Researcher: A tyrosine on one helix of the target, a sulfurtransferase from Thermodesulfobacteriota, sits amid the site that our starting nanobody covers.

Target: MISHYLELNGKRYLLSDNYQLLDLTSWDFQIRDYIARQLNLKLSDDHVKVIELIRRSYEQREKHPFVRVVTADMAREMGPEKGTMRYFYGLFPKGIHQAFQLAGLPMQGFCF

Starting nanobody: EVQLVESGGGLVQAGGSLRLSCVASGIDVEDHPLAWYRQPPGNERDWVATIFDDFTIYADSVKGRFTVSRDNAKNTLYLQMNSLEPEDTATYYCWDEDTGIWGQGTLVTVSS

Backbone model:
């Protein structure tokens, strides 16, 4: 795996060449938005809410949330009409690992 | 213990077809959101398709060429890949979104 530092507004981030954040404790809105641009995904308010739900779930459980956990949290915080797999994949068309990457989490089953 | 075992990969010429299988144990394929991912050489895993109940969704790069399906009696998930291109060369993984378990992968090589 090849890695490099990126500097945004005086803060350094360690990234893989596929734009995976390698130190999840450095995650913030700056690196989130940078990664989204590299992935050609325009983040709406709902994208941001779901990314934050995923990060909170990960911090509480010390593991990646299942998709049904994420959609249940979406239903609770964003309303039942948005707490569906159809809505989730509308936001993240490349799947839950796209959302994990934007949340600064490693791909499930791999530790970096 | 949940296990997913992929098979059906191989070498195929561009324009050809392959069908991949993912045999599940420890879960019922009809009850879980299941997905296919692929990892091109030297790259990260990319989402390909998801199936849950009557819901199916495909990445834009494979839409119209790939079809996901399942046989509940055999507890097996399928990926029918048609009109294969060299860019489809990858290790293909099946993934259970509810448990986070990956299969071992099956290699597909598409030659020009």
């Amino acid at each position: 795996m090849i890695s490099h530092y990126l500097e945004l507004n005086g803060k350094r981030y360690l990234l893989s060449d596929n734009y995976q954040l390698l130190d999840l404790t450095s995650w913030d809105f700056q690196i989130r938005d940078y990664i989204a641009r590299q992935l050609n995904l325009k983040l709406s308010d709902d994208h941001v809410k779901v990314i934050e739900l995923i990060r909170r779930s990960y911090e509480q459980r010390e593991k990646h949330p299942f998709v049904r956990v994420v959609t249940a949290d979406m239903a609770r915080e964003m309303g039942p009409e948005k707490g569906t797999m159809r809505y989730f994949y509308g936001l993240f068309p490349k799947g839950i690992h796209q959302a994990f990457q934007l949340a600064g989490l490693p791909m499930q089953g791999f530790c970096f | 213990e949940v296990q997913l075992v992929e098979s059906g990969g191989g070498l195929v010429q561009a324009g050809g077809s392959l069908r991949l299988s993912c045999v599940a144990s420890g879960i019922d394929v009809e009850d879980h959101p299941l997905a296919w991912y692929r990892q091109p050489p030297g790259n990260e895993r990319d989402w390909v398709a998801t199936i849950f109940d009557d819901f199916t969704i495909y990445a834009d790069s494979v839409k119209g060429r790939f079809t996901v399906s399942r046989d509940n009696a055999k507890n097996t998930l399928y990926l029918q890949m048609n009109s294969l291109e060299p860019e489809d060369t990858a290790t293909y993984y099946c993934w259970d979104e509810d448990t986070g378990i990956w299969g071992q992968g099956t290699l597909v090589t598409v030659s020009s």

Modeller: The structures and the effect of each substitution are computed, not measured. Numbering runs sequentially along each chain, with no antibody scheme. Each candidate is compared with the parent sequence, the best design so far.

Researcher: Binder Pro33 in CDR1 and Phe52 in CDR2 touch target Met85, while Thr50 touches that tyrosine, Tyr89. What is the verdict on Pro33Glu, Thr50Leu and Phe52Ile?

Modeller: Predicted binding is looser, and no reliable pose emerges. A charge beside the greasy methionine may be unwelcome.

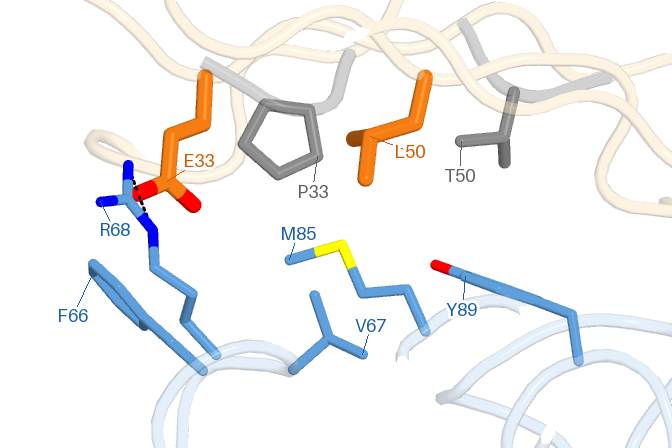
Pro33Glu and Thr50Leu near target Met85 and Tyr89, with old side chains gray, new ones orange and target residues blue. In every panel, a dashed line is a polar contact in that particular model; the text goes by what most predictions agree on, which may be fewer bonds.

Researcher: Binder Asp31's backbone hydrogen-bonds to target Arg68. In CDR3, Glu97 touches target Val67 and hydrogen-bonds to Tyr89, and Asp98 salt-bridges to Arg68. Do Asp31Gly, Glu97Tyr and Asp98Glu damage the interface?

Modeller: Yes, predicted binding suffers badly, with no trustworthy pose. A bulky ring may not fit where the glutamate sits.

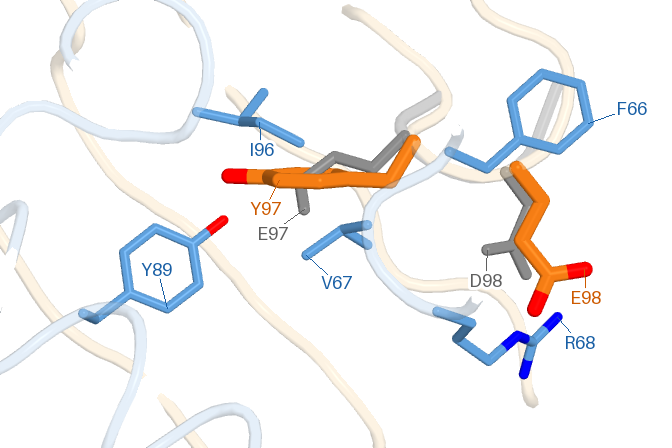
Glu97Tyr and Asp98Glu overlaid on the parent's pose, near target Val67, Arg68 and Tyr89.

Researcher: Binder Ile57 rests on target Tyr89, Glu97 bonds to it, and Gly100 grazes target Phe66 and Gln108. Do Ile57Leu, Glu97Asp and Gly100Met favour binding?

Modeller: They strongly favour it in the prediction, and this becomes the parent sequence. Met100 nestles against target His64, Phe66, Phe100 and Phe110. Asp97 bonds to target Tyr89 and the Ile96 backbone, while Leu57 makes only faint contact. Filling an aromatic patch with flexible methionine plausibly helps, though no substitution is isolated.

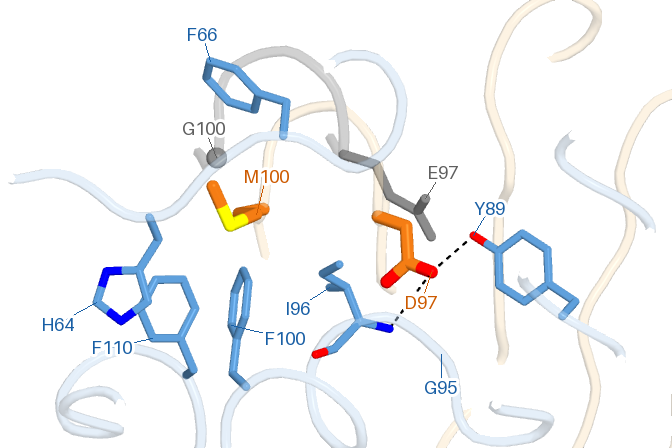
Glu97Asp and Gly100Met among target Phe66, Tyr89, Ile96, Phe100 and Phe110.

Researcher: Binder Pro33, Phe55 and Asp97 all contact target Tyr89, and Phe55 also meets Arg86. Could Pro33Leu, Phe55Met and Asp97Gln cost some grip?

Modeller: Yes, the modelled grip loosens greatly and the placement becomes uncertain. Disturbing the tyrosine's neighbours together may be too much.

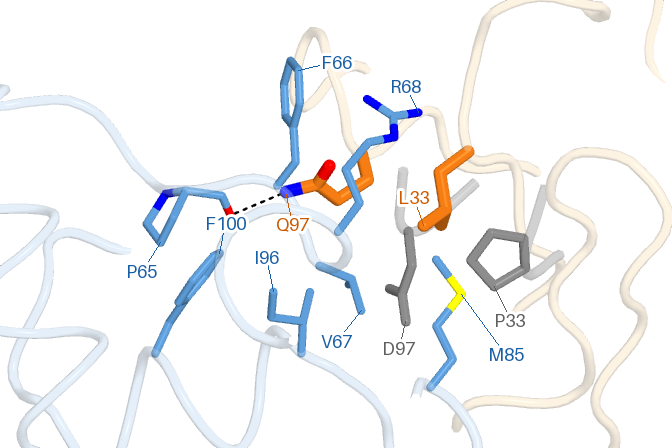
Asp97Gln and Pro33Leu near target Val67, Met85 and Ile96.

Researcher: Binder Phe52 lies on target Met85, and Phe55 on Arg86 and Tyr89. Are Phe52Met and Phe55Ala tighter, looser or the same?

Modeller: Looser, as predicted. Met52 meets target Tyr89 instead, and Ala55 hardly reaches Arg86. Removing the rings probably leaves this helix less well covered.

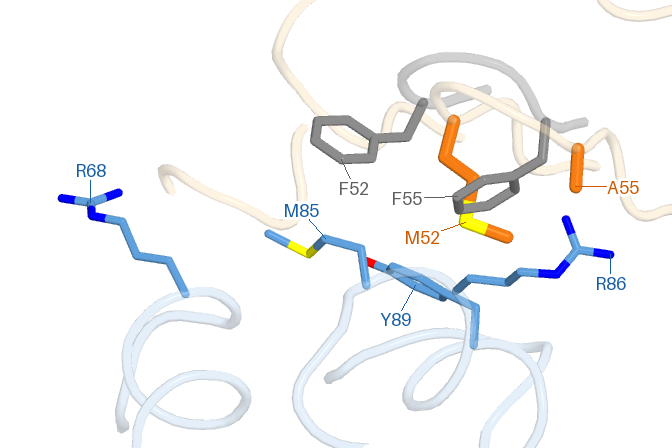
Phe52Met and Phe55Ala beside target Met85, Arg86 and Tyr89.

Researcher: Binder Asp97 bonds to target Tyr89 and Ile96, and Asp98 pairs with Arg68. Would Asp97Leu and Asp98Tyr harm the interface?

Modeller: Yes, binding likely suffers severely, and no dependable pose appears. Leucine's side chain cannot hydrogen-bond, and tyrosine offers the arginine no countercharge.

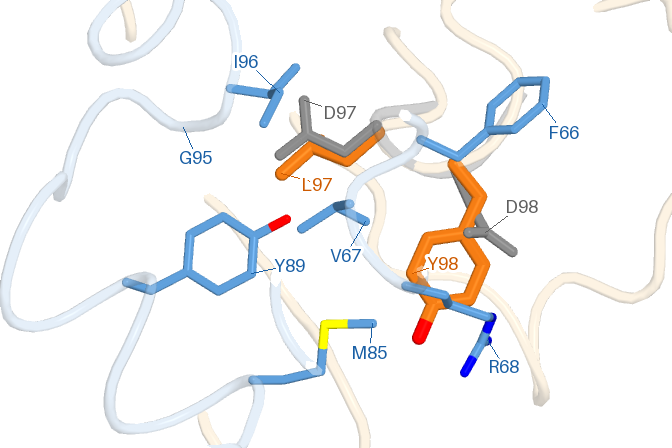
Asp97Leu and Asp98Tyr overlaid on the parent's pose, near target Arg68, Tyr89 and Ile96.

Researcher: Binder Pro33 sits against target Tyr89, and Leu57 brushes Tyr89 and Pro93. How do Pro33Ile and Leu57Phe affect binding?

Modeller: They disfavour predicted binding. Ile33 turns to target Arg68 and Met85, and Phe57 scarcely meets Tyr89. Binder Asp54 loses its salt bridge to target Arg86, so extra bulk may unsettle CDR2.

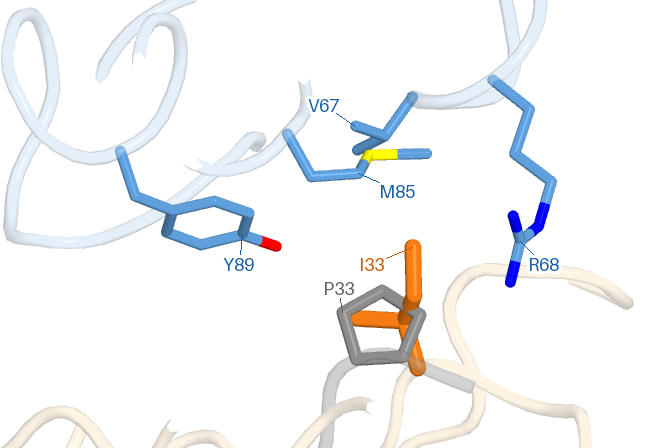
Pro33Ile near target Arg68, Met85 and Tyr89.

Researcher: Binder Pro33 and Phe55 touch target Tyr89, and Asp54 pairs with Arg86. Might Pro33Ser, Asp54Pro and Phe55Tyr weaken the grip?

Modeller: Yes, the computed grip loosens. Ser33 hydrogen-bonds to target Tyr89, but Pro54 finds no lasting contact and Tyr55 meets only Arg86. The new bond apparently cannot repay the lost salt bridge and packing.

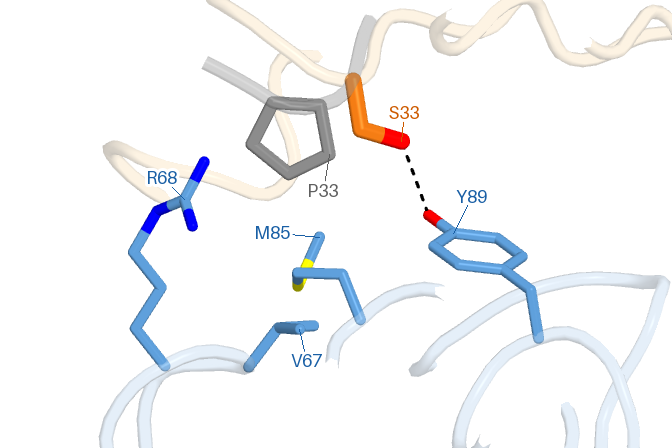
Pro33Ser near target Met85 and Tyr89.

Researcher: Binder Asp31 holds target Arg68 through its backbone, and Asp97 bonds to Tyr89 and Ile96. Your verdict on Asp31Gly and Asp97Glu?

Modeller: Much tighter in the prediction, making this the parent sequence. Gly31 keeps the backbone bond, which needs no side chain. The restored Glu97 keeps the aspartate's bonds and also touches target Val67 and Gly95. Its extra methylene may fill the space better, though glycine could contribute too.

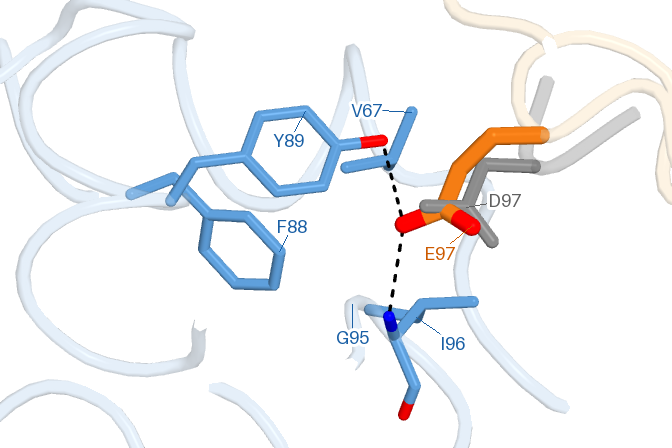
Asp97Glu among target Val67, Tyr89, Gly95 and Ile96.

Researcher: Binder Pro33 now touches target Met85 and Tyr89, and Asp54 still pairs with Arg86. Do Pro33Ala and Asp54Ser hurt the interface?

Modeller: Yes, binding is expected to suffer greatly. Ala33 retains only target Tyr89, and Ser54 just skims Arg86. Losing both packing and charge pairing is the likely cause.

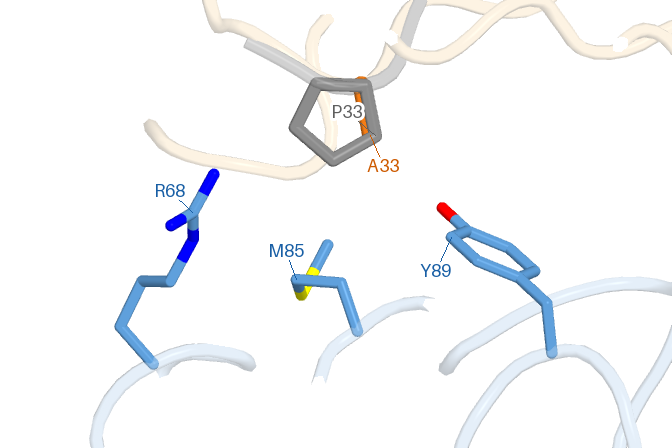
Pro33Ala near target Met85 and Tyr89.

Researcher: Binder Pro33 spans target Met85 and Tyr89, and Phe55 spans Arg86 and Tyr89. Do Pro33Ile and Phe55Thr favour or disfavour binding?

Modeller: They strongly disfavour modelled binding. Ile33 keeps proline's partners, while Thr55 hydrogen-bonds to target Arg86 but leaves Tyr89. The missing ring may matter, as may proline's rigidity.

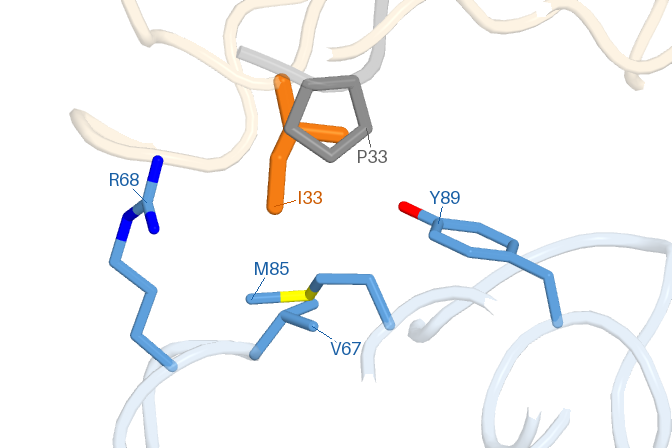
Pro33Ile beside target Met85 and Tyr89.

Researcher: Binder Phe55, Leu57 and Glu97 surround target Tyr89. Could Phe55Tyr, Leu57Ala and Glu97Ser cost any grip?

Modeller: Yes, the predicted grip loosens sharply. Tyr55 leaves target Arg86, and Ala57 only grazes Pro93. Ser97 still bonds to target Tyr89 but no longer to the Ile96 backbone, suggesting that the tyrosine bond alone is insufficient.

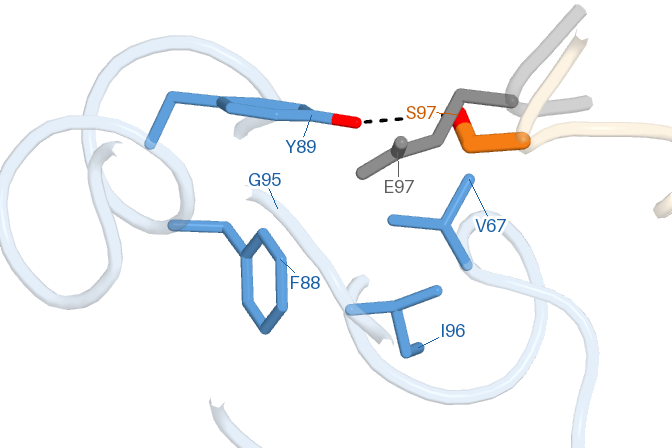
Glu97Ser near target Val67, Tyr89 and Ile96.

Researcher: Binder Glu97 bonds to target Tyr89 and Ile96, and Asp98 to Arg68. Tighter or looser with Glu97Pro and Asp98Pro?

Modeller: Far looser by prediction, with no convincing pose. Consecutive prolines remove both carboxylates and probably distort CDR3.

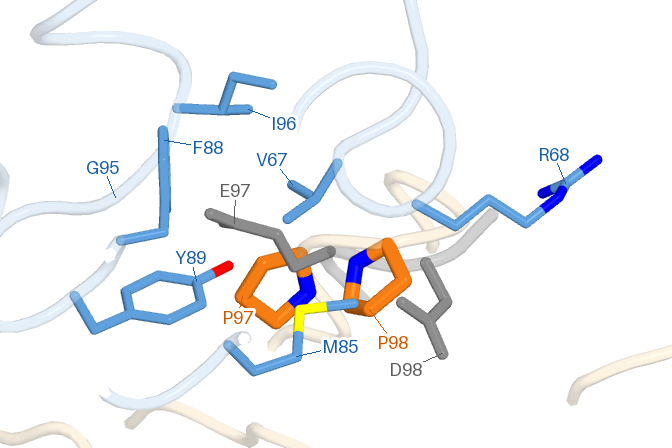
Glu97Pro and Asp98Pro near target Arg68, Tyr89 and Ile96.

Researcher: Binder Phe55 lies across target Arg86 and Tyr89, and Met100 against Phe66, Phe100 and Phe110. Do Phe55Asp and Met100Lys damage the interface?

Modeller: Yes, binding likely suffers heavily, and the pose shifts. Asp55 gains a salt bridge to target Arg86 but loses Tyr89. Lys100 touches target Phe100 and Gln108, abandoning Phe66 and Phe110. Charges seem poor replacements for this nonpolar packing.

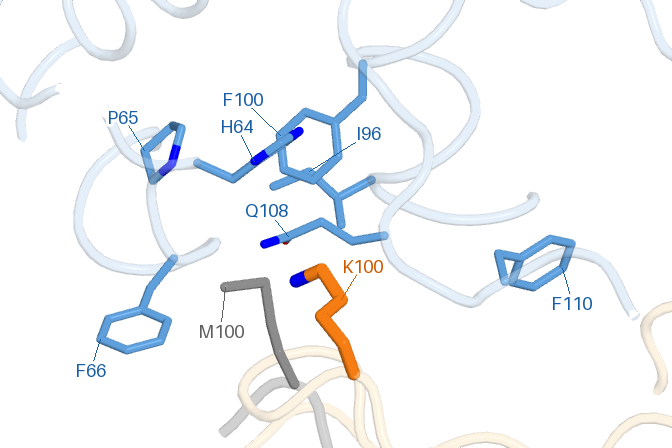
Met100Lys near target Phe66, Phe100, Gln108 and Phe110.

Researcher: Binder Phe55 and Leu57 share target Tyr89, also touching Arg86 and Pro93 respectively. What about Phe55Tyr and Leu57Ile?

Modeller: They greatly disfavour computed binding. Tyr55 keeps only target Arg86, Ile57 makes no stable contact, and binder Thr50 also leaves target Tyr89. Even conservative substitutions can apparently uncover that ring.

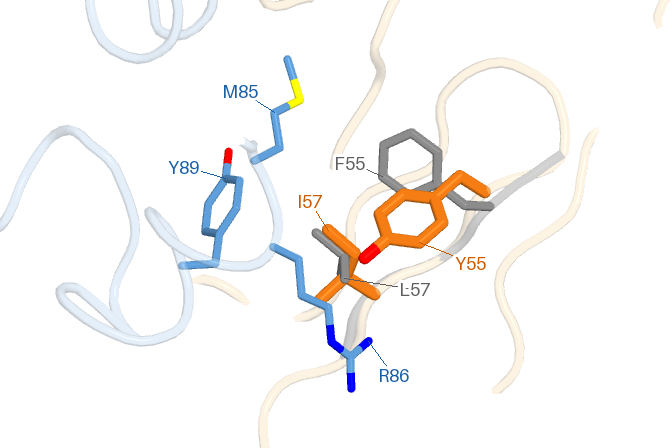
Leu57Ile and Phe55Tyr near target Arg86 and Tyr89, with the old binder overlaid on the new pose.

Researcher: Binder Pro33 and Phe52 meet target Met85, and Asp54 pairs with Arg86. Could Pro33Phe, Phe52Leu and Asp54Gly reduce the grip?

Modeller: Yes, the expected grip loosens drastically, without a credible pose. Crowding at binder position 33 and the missing charge are both possible causes.

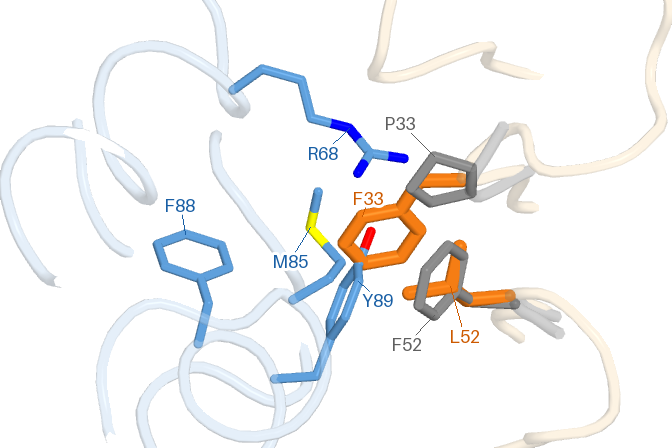
Pro33Phe and Phe52Leu overlaid on the parent's pose, near target Met85 and Tyr89.

Researcher: Which design is best overall?

Modeller: The one carrying Asp31Gly, Ile57Leu and Gly100Met, with Glu97 restored. Its interface is confidently modelled, and its predicted binding is far better than the start's.

Final nanobody: EVQLVESGGGLVQAGGSLRLSCVASGIDVEGHPLAWYRQPPGNERDWVATIFDDFTLYADSVKGRFTVSRDNAKNTLYLQMNSLEPEDTATYYCWDEDTMIWGQGTLVTVSS

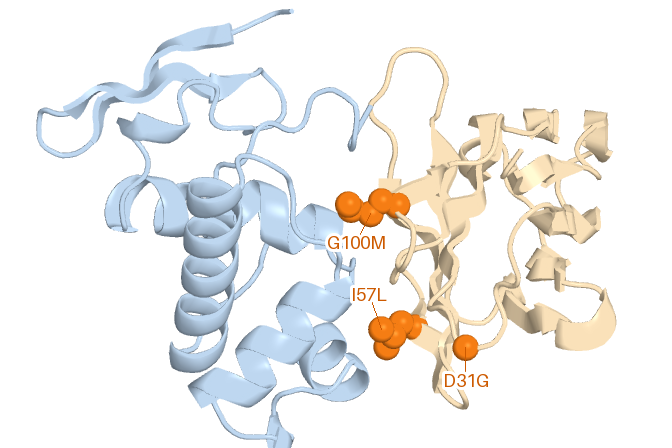
The final complex, target pale blue and binder pale orange, with side chains that differ from the start as orange spheres.

Researcher: What does this target want from a binder?

Modeller: The predictions favour surrounding target Tyr89 with binder Pro33, Thr50, Phe55 and Leu57, with Phe52 on target Met85. They favour an acid at binder position 97, preferably glutamate, bonding to target Tyr89 and the Ile96 backbone. Binder Asp54 and Asp98 supply countercharges for target Arg86 and Arg68, and Met100 gives the target's phenylalanine cluster a flexible, nonpolar partner. Framework Tyr37, Trp95 and Trp102, never varied, cover target His97.

Since substitutions always come in groups, individual preferences remain inferences. The predictions argue against replacing binder Pro33 or the CDR2 phenylalanines, removing those acids, or putting a charge into the aromatic cluster.